Designing a nanobody against a DUF7352 domain-containing protein

The target, a DUF7352 domain-containing protein: MITIHKYPIKMHELFSLKMPAGATMLHVAVQHNIPQLWVRVDTSQPEREYLFGIFGTGHDLNKTMNPVDSYNPVALAPHLGSFMIHNDNLVFHLFGGIYA

The starting nanobody, which is the binder: QVQLVESGGGSVQAGGSLRLSCAASGNILDFFQLGWFRQAPGKEREGVAALFIKSGATYYADSVKGRFTVSLDNAKNTVYLQMNSLKPEDTALYYCAAYEVRKTKEDGQIKLIEYWGQGTQVTVSA

Predicted starting complex, target first:
Amino acid sequence: MITIHKYPIKMHELFSLKMPAGATMLHVAVQHNIPQLWVRVDTSQPEREYLFGIFGTGHDLNKTMNPVDSYNPVALAPHLGSFMIHNDNLVFHLFGGIYA
Amino acid sequence: QVQLVESGGGSVQAGGSLRLSCAASGNILDFFQLGWFRQAPGKEREGVAALFIKSGATYYADSVKGRFTVSLDNAKNTVYLQMNSLKPEDTALYYCAAYEVRKTKEDGQIKLIEYWGQGTQVTVSA
């Protein structure tokens, strides 16, 4: 069945979600204070692991990950959307949606 | 234990072409990303091009778009960087890097294990 699933987003520079293969990333928004990702999926497809990362505005995408000054390759993946939390005081950007 | 070996660097006149190769000792299809980075003297290392192995997606820095192309030869376990219309500003030490996904047993956290080659020099004269 082709349908739309919703996945809560983890607030990490690197995390994964399991979704059916061939998923299409649709939208990122905050719903009831929880960042969510809407995805078009085919539920007949086997689950695959997809990588994501969240970065704040002004973050140096060439230098990431405290305490180590290392590059995070998810920063070069497609931008999926941006969202705000804590009364719009914090702005984040979701990247990734690519197979792990 | 994974080894990456770059080759194909050298000196070329502005407007020329070079093809860099990155040969991997492990199965290249097991990586998450393989990419090209460069560092010029006195500058920070920067990403040049990348291939996300399992999705086929690519990345190019704005300064190289339309001039550089990354490609995979699975039979040779090698990623290439084709560099056309070279400029003196492209002069740098070029590195190949690969990223492997590892899950921790403890809580299923995702970590990326990075591997680097030793680099190959590209020099573009005016």

The site combines target strands, including L14, L51 and I98, with a stretch of loop and helix from Y71 to A77. It is largely hydrophobic, with charged residues such as E49 and K63 nearby. The nanobody meets it with its three binding loops, CDR1, CDR2 and CDR3, and part of its framework.

All structures and binding effects here are computed predictions, not measurements. Numbering runs sequentially along each chain, without an antibody scheme. Mutations are always in the binder, and each mutant is made from and compared with the working design, the best one so far.

What does Y99R do in CDR3?

Result: Predicted binding is reduced. The binder's tyrosine rests against target Y71 and P73, whereas arginine only grazes these residues and D69. A flexible, charged chain is probably a poor substitute for a flat ring against aromatic and proline surfaces.

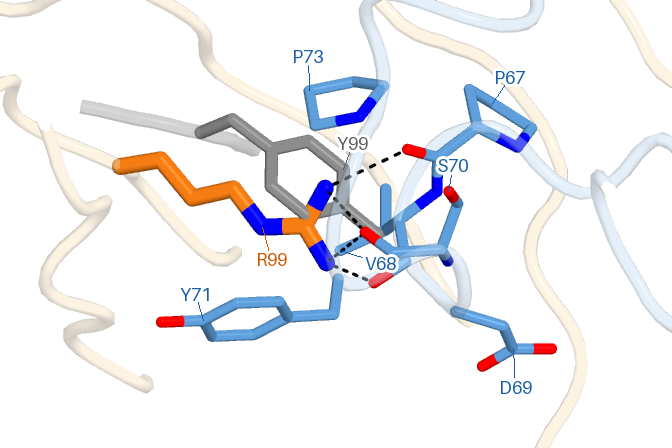
Y99R near target D69, Y71 and P73, with the old side chain in gray, the new one in orange and target residues in blue. Only one of the repeated predictions is pictured each time, with dashes for its possible hydrogen bonds; the text follows the consensus of the predictions, so the two can differ.

How does F52L fare in CDR2?

Result: Predicted binding is sharply reduced. The phenylalanine sits against target L76, A77 and I98, and with leucine the model cannot place the binder reliably. Both side chains are hydrophobic, so the ring's size and shape seem to matter.

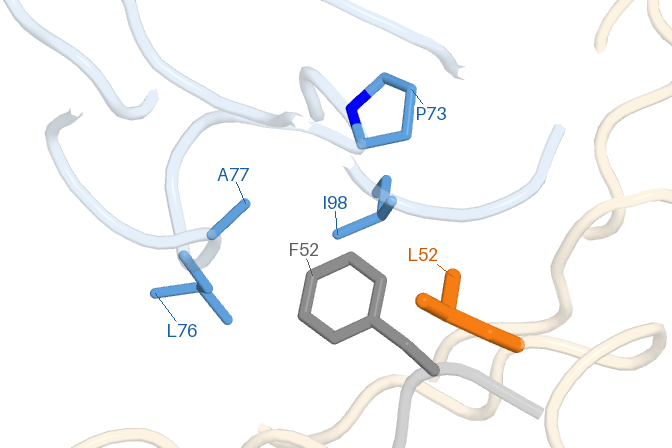
F52L with target P73, L76, A77 and I98.

What happens with S55G in CDR2 and Y99R/L112R in CDR3 together?

Result: This mutant has greatly reduced predicted binding, and no dependable structure emerges. Beforehand, binder S55 skims target I98 and Y99, binder Y99 lies on target Y71 and P73, and binder L112 touches target L14 and P73. Putting two positive charges against largely nonpolar surface is a plausible cause, though the loss cannot be divided among the mutations.

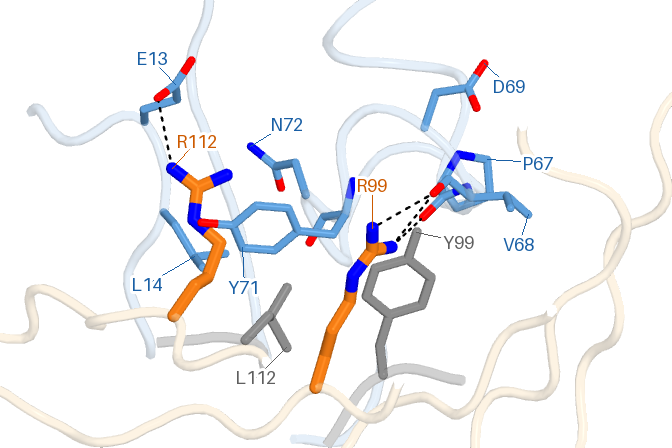
L112R and Y99R with target residues including L14, D69 and Y71.

What about Y99W in CDR3?

Result: Predicted binding is improved. Tryptophan keeps the same target partners, Y71 and P73, and its broader ring system may cover them more fully. The gain comes even though binder K54 stops packing against the target's own Y99. Y99W enters the working design.

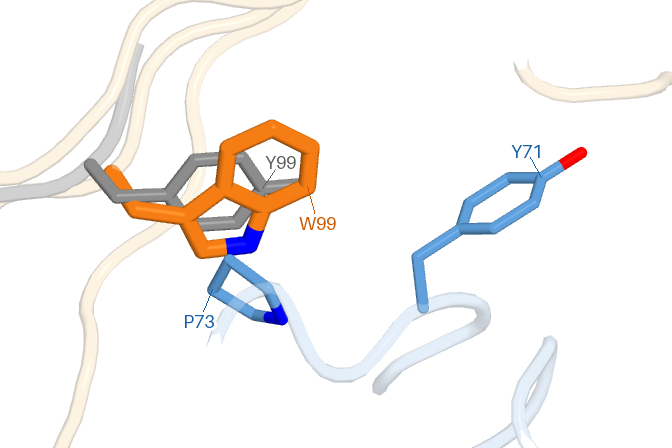
Y99W beside target Y71 and P73.

How does I110P affect CDR3?

Result: Predicted binding is essentially unchanged. Isoleucine contacts target L14, S16 and L51, and proline trades S16 for F15 while keeping both leucines. Elsewhere, binder Q33 gains a hydrogen bond to target Y71, and binder V101 reaches target L51. Proline's nonpolar ring appears to serve about as well on this strand surface, but the working design keeps isoleucine.

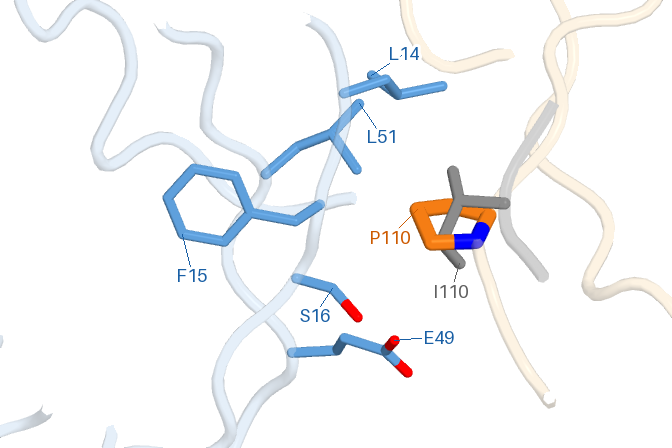
I110P with target L14, F15, S16 and L51.

What follows from F32D in CDR1?

Result: Predicted binding is heavily reduced. The phenylalanine nestles among target L51, P73, V74, I98, Y99 and A100, while the aspartate mutant has no trustworthy modelled position. Aspartate likely leaves much of this hydrophobic patch uncovered, and its charge would be costly to shield from water.

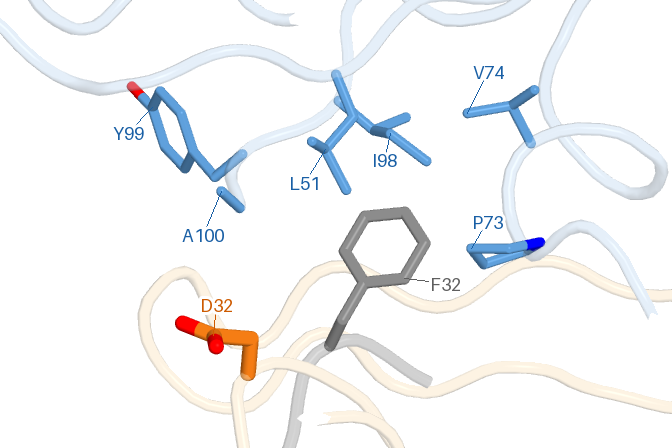
F32D amid target L51, P73, V74, I98, Y99 and A100.

What is the effect of K54V in CDR2?

Result: Predicted binding is reduced by a wide margin. Lysine hydrogen bonds to the backbone of target A100. Valine packs against target Y99 but cannot make that bond, and binder K103 ends up near the similarly charged target K18. The position may need lysine's reach or its charged tip.

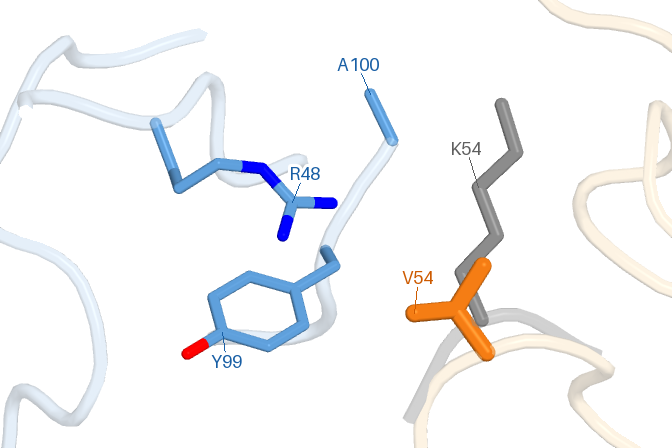
K54V near target R48, Y99 and A100.

How does A57E/W99Y/K111W perform, with the first mutation in CDR2 and the others in CDR3?

Result: The combination shows reduced predicted binding. Binder position 57 only brushes target I98 with either side chain, and W111 finds target P67 where lysine had no stable partner. The restored tyrosine keeps target P73 but loses Y71. Undoing the earlier Y99W gain is a likely contributor, although the other mutations may also play a part.

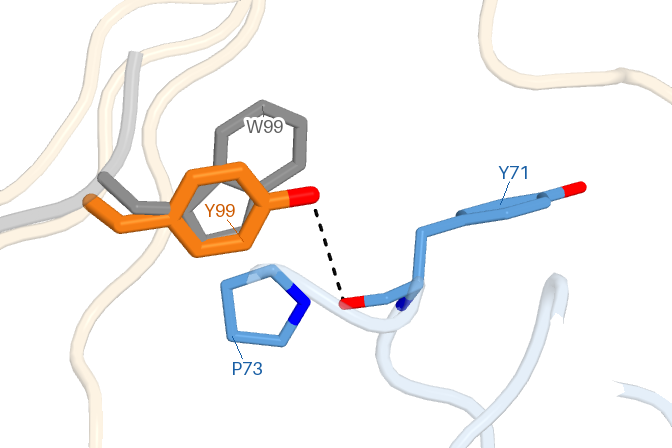
W99Y with target Y71 and P73.

What does S55E do on its own in CDR2?

Result: The mutant has improved predicted binding. Serine contacts target I98, while glutamate also lies along target Y99 and hydrogen bonds to its backbone. The longer chain seems to offer both carbon for packing and an acceptor that reaches the strand.

Other contacts adjust too. Binder Q33 bonds to target Y71, and binder K54 and V101 pack on target Y99 and L51, respectively. Binder F32 loses target Y99, and binder I110 loses target S16. S55E is carried forward.

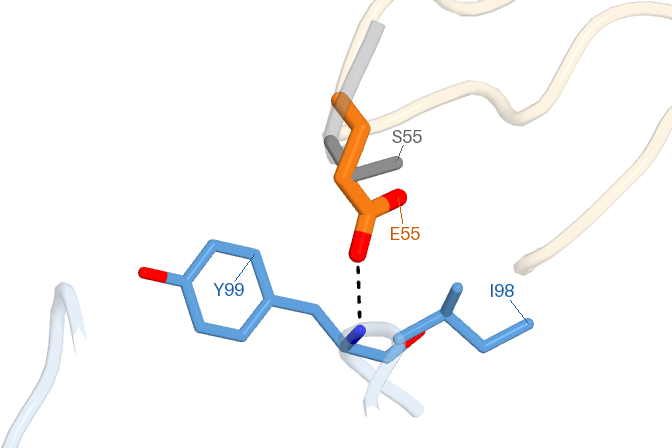
S55E next to target I98 and Y99.

And L112V in CDR3?

Result: Predicted binding is strongly reduced. Leucine spans target L14 and P73, but the shorter valine reaches only L14. Binder F32 also loses target V74 and I98, and the backbone hydrogen bond between binder I110 and target L14 disappears. Leucine may therefore help seat the neighboring parts of the interface.

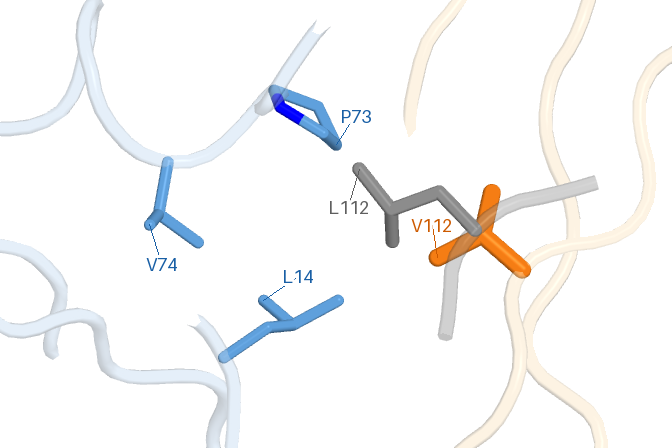
L112V with target L14, P73 and V74.

What happens with Q33A in CDR1?

Result: Predicted binding is improved. Glutamine hydrogen bonds to target Y71 and the P73 backbone and packs on P73, which alanine hardly touches. The nanobody shifts, and its framework engages: E44 forms a salt bridge with target K63, R45 packs on target Y71, and the G47 backbone bonds to target N62.

Binder F32 gives up target P73 and V74, and binder F52 gives up target L76. The smaller side chain may allow a better overall fit that outweighs these losses. Q33A joins the working design.

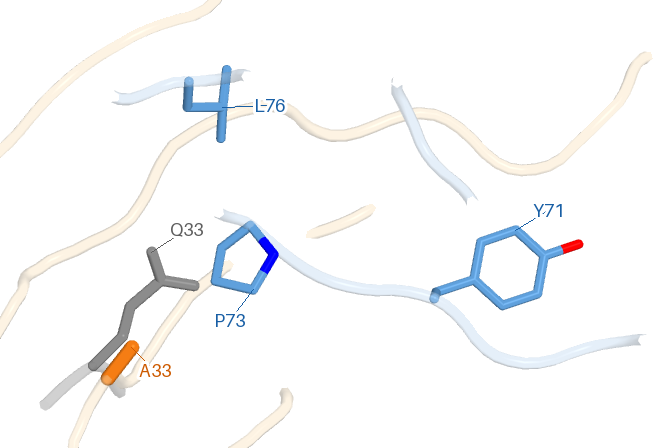
Q33A near target Y71, P73 and L76.

What comes of T58A in CDR2 combined with K103R/Q109R in CDR3?

Result: Together they give improved predicted binding. Binder R103 keeps lysine's salt bridge to target E49 and adds packing against it, perhaps through arginine's broad, flat tip. Binder R109 rests on target H12 as glutamine did, and position 58 has no lasting target contact either way. No mutation can be credited individually, and all three are kept.

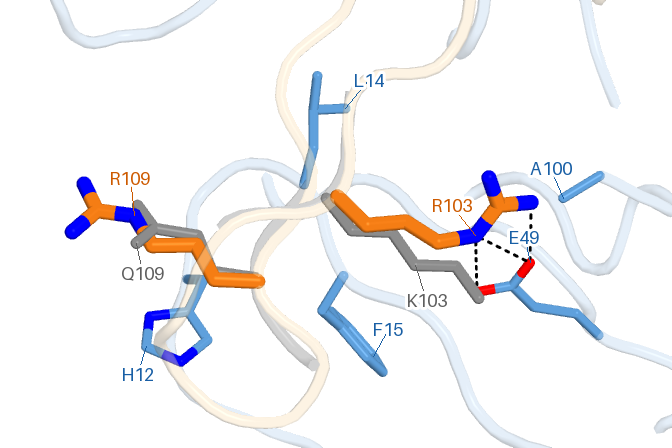
Q109R and K103R with target residues including H12 and E49.

How does W99L fare in CDR3?

Result: Predicted binding is reduced substantially. In the working design, tryptophan now hydrogen bonds to the backbone of target Y71 and packs on N72 and P73. Leucine retains only P73. Binder F37 also loses target N62, though binder F32 regains target V74. Along with the arginine and tyrosine mutants, this suggests a preference for a large aromatic ring, possibly helped by its hydrogen bond donor.

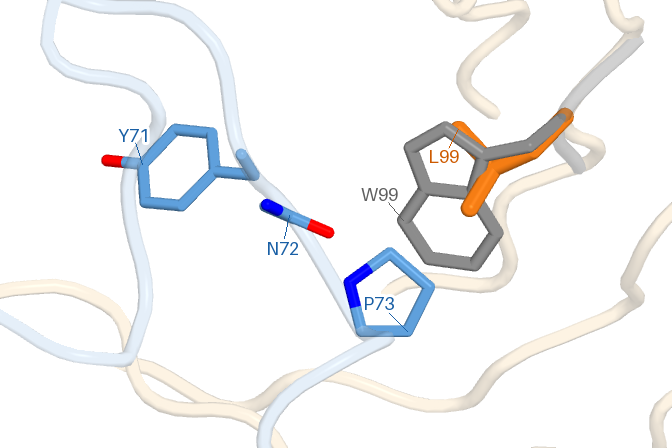
W99L beside target Y71, N72 and P73.

What about F52L in CDR2 together with R109Y/I110V in CDR3?

Result: This mutant's predicted binding is greatly reduced. Binder position 52 trades target P73 and I98 for L76, keeping A77. Binder Y109 adds target K10 to its H12 contact, while V110 loses target S16 and the backbone bond to L14. The framework lets go of target N62, although CDR1 regains P73 and V74. F52L caused a large predicted loss alone, making it the leading suspect, but the other mutations are not tested separately.

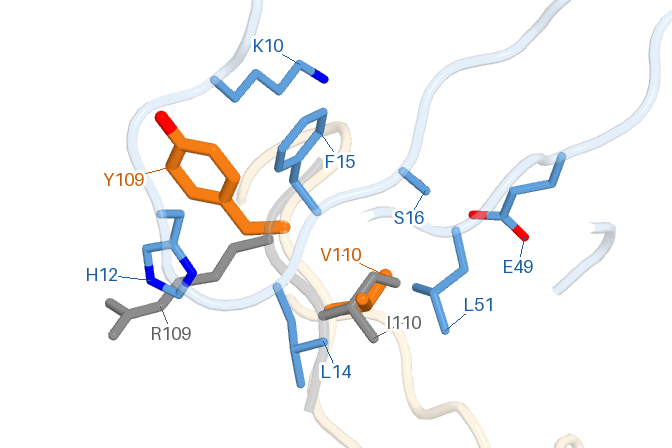
I110V and R109Y with target residues including K10, H12, L14 and S16.

What does F32K do in CDR1?

Result: Predicted binding is reduced. Lysine keeps phenylalanine's contacts with target L51 and A100 but misses I98. Binder F52 also loses target A77, binder I110 loses target S16, and binder E55 loses its bond to the target Y99 backbone. Lysine's long carbon chain may partly stand in for the ring, which would fit a milder loss than with aspartate, though the working design has changed in between.

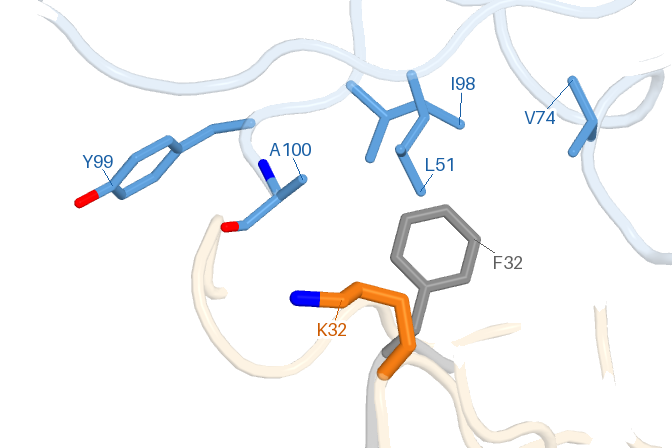
F32K with target L51, V74, I98, Y99 and A100.

How does A50S affect CDR2?

Result: The mutation gives reduced predicted binding. Alanine lightly touches target P73 and L76, and serine packs on L76. Binder F32, A33 and L112 gain contacts around target P73 and V74, while binder F37 and W99 lose target N62 and N72, respectively. These trades do not clearly explain the outcome, though a hydroxyl may be unwelcome beside nonpolar residues.

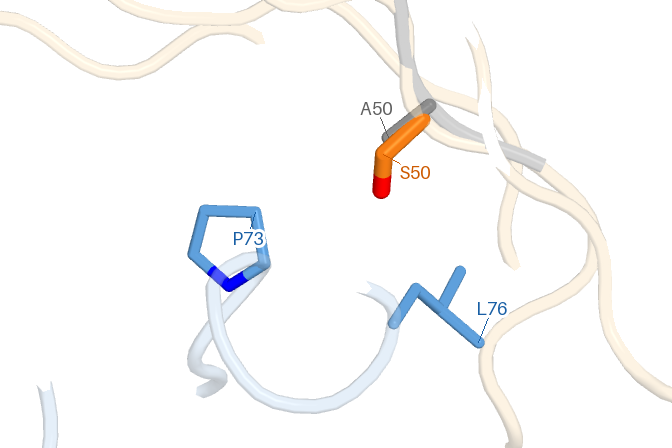
A50S near target P73 and L76.

The best design overall carries Q33A/S55E/T58A/Y99W/K103R/Q109R. Its modelled interface is confident, and its predicted binding is greatly improved over the start.

Its sequence is: QVQLVESGGGSVQAGGSLRLSCAASGNILDFFALGWFRQAPGKEREGVAALFIKEGAAYYADSVKGRFTVSLDNAKNTVYLQMNSLKPEDTALYYCAAWEVRRTKEDGRIKLIEYWGQGTQVTVSA

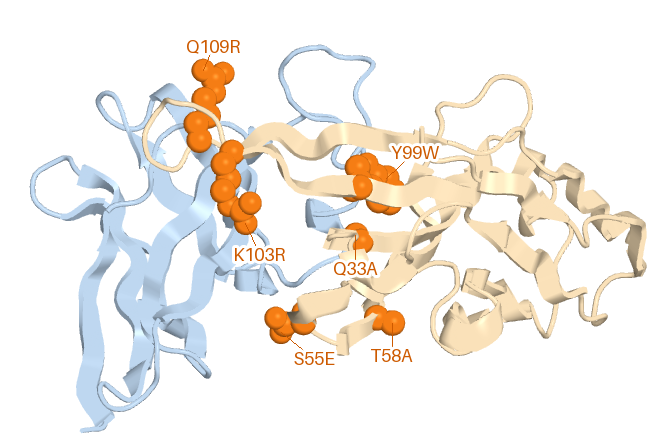
The final complex, with the target in pale blue, the binder in pale orange and side chains that differ from the start as orange spheres.

For this target, the predictions favor aromatic side chains at the heart of the interface: binder F32 against target L51, I98 and A100, binder F52 against target P73, A77 and I98, and binder W99 along target Y71 to P73. Near target L14, they favor the length of leucine at binder position 112, while position 110 accepts isoleucine or proline.

Around that core, they favor binder K54 and E55 beside the target's last few residues, and alanine at binder positions 33 and 50. Binder R103, paired with target E49, is supported only as part of a set with A58 and R109.

The changes to avoid, by these predictions, are a charge at binder position 32 or 99, a smaller aliphatic residue at 52, 54, 99 or 112, and serine at 50. Being hydrophobic is not enough here, because size and reach appear to matter too.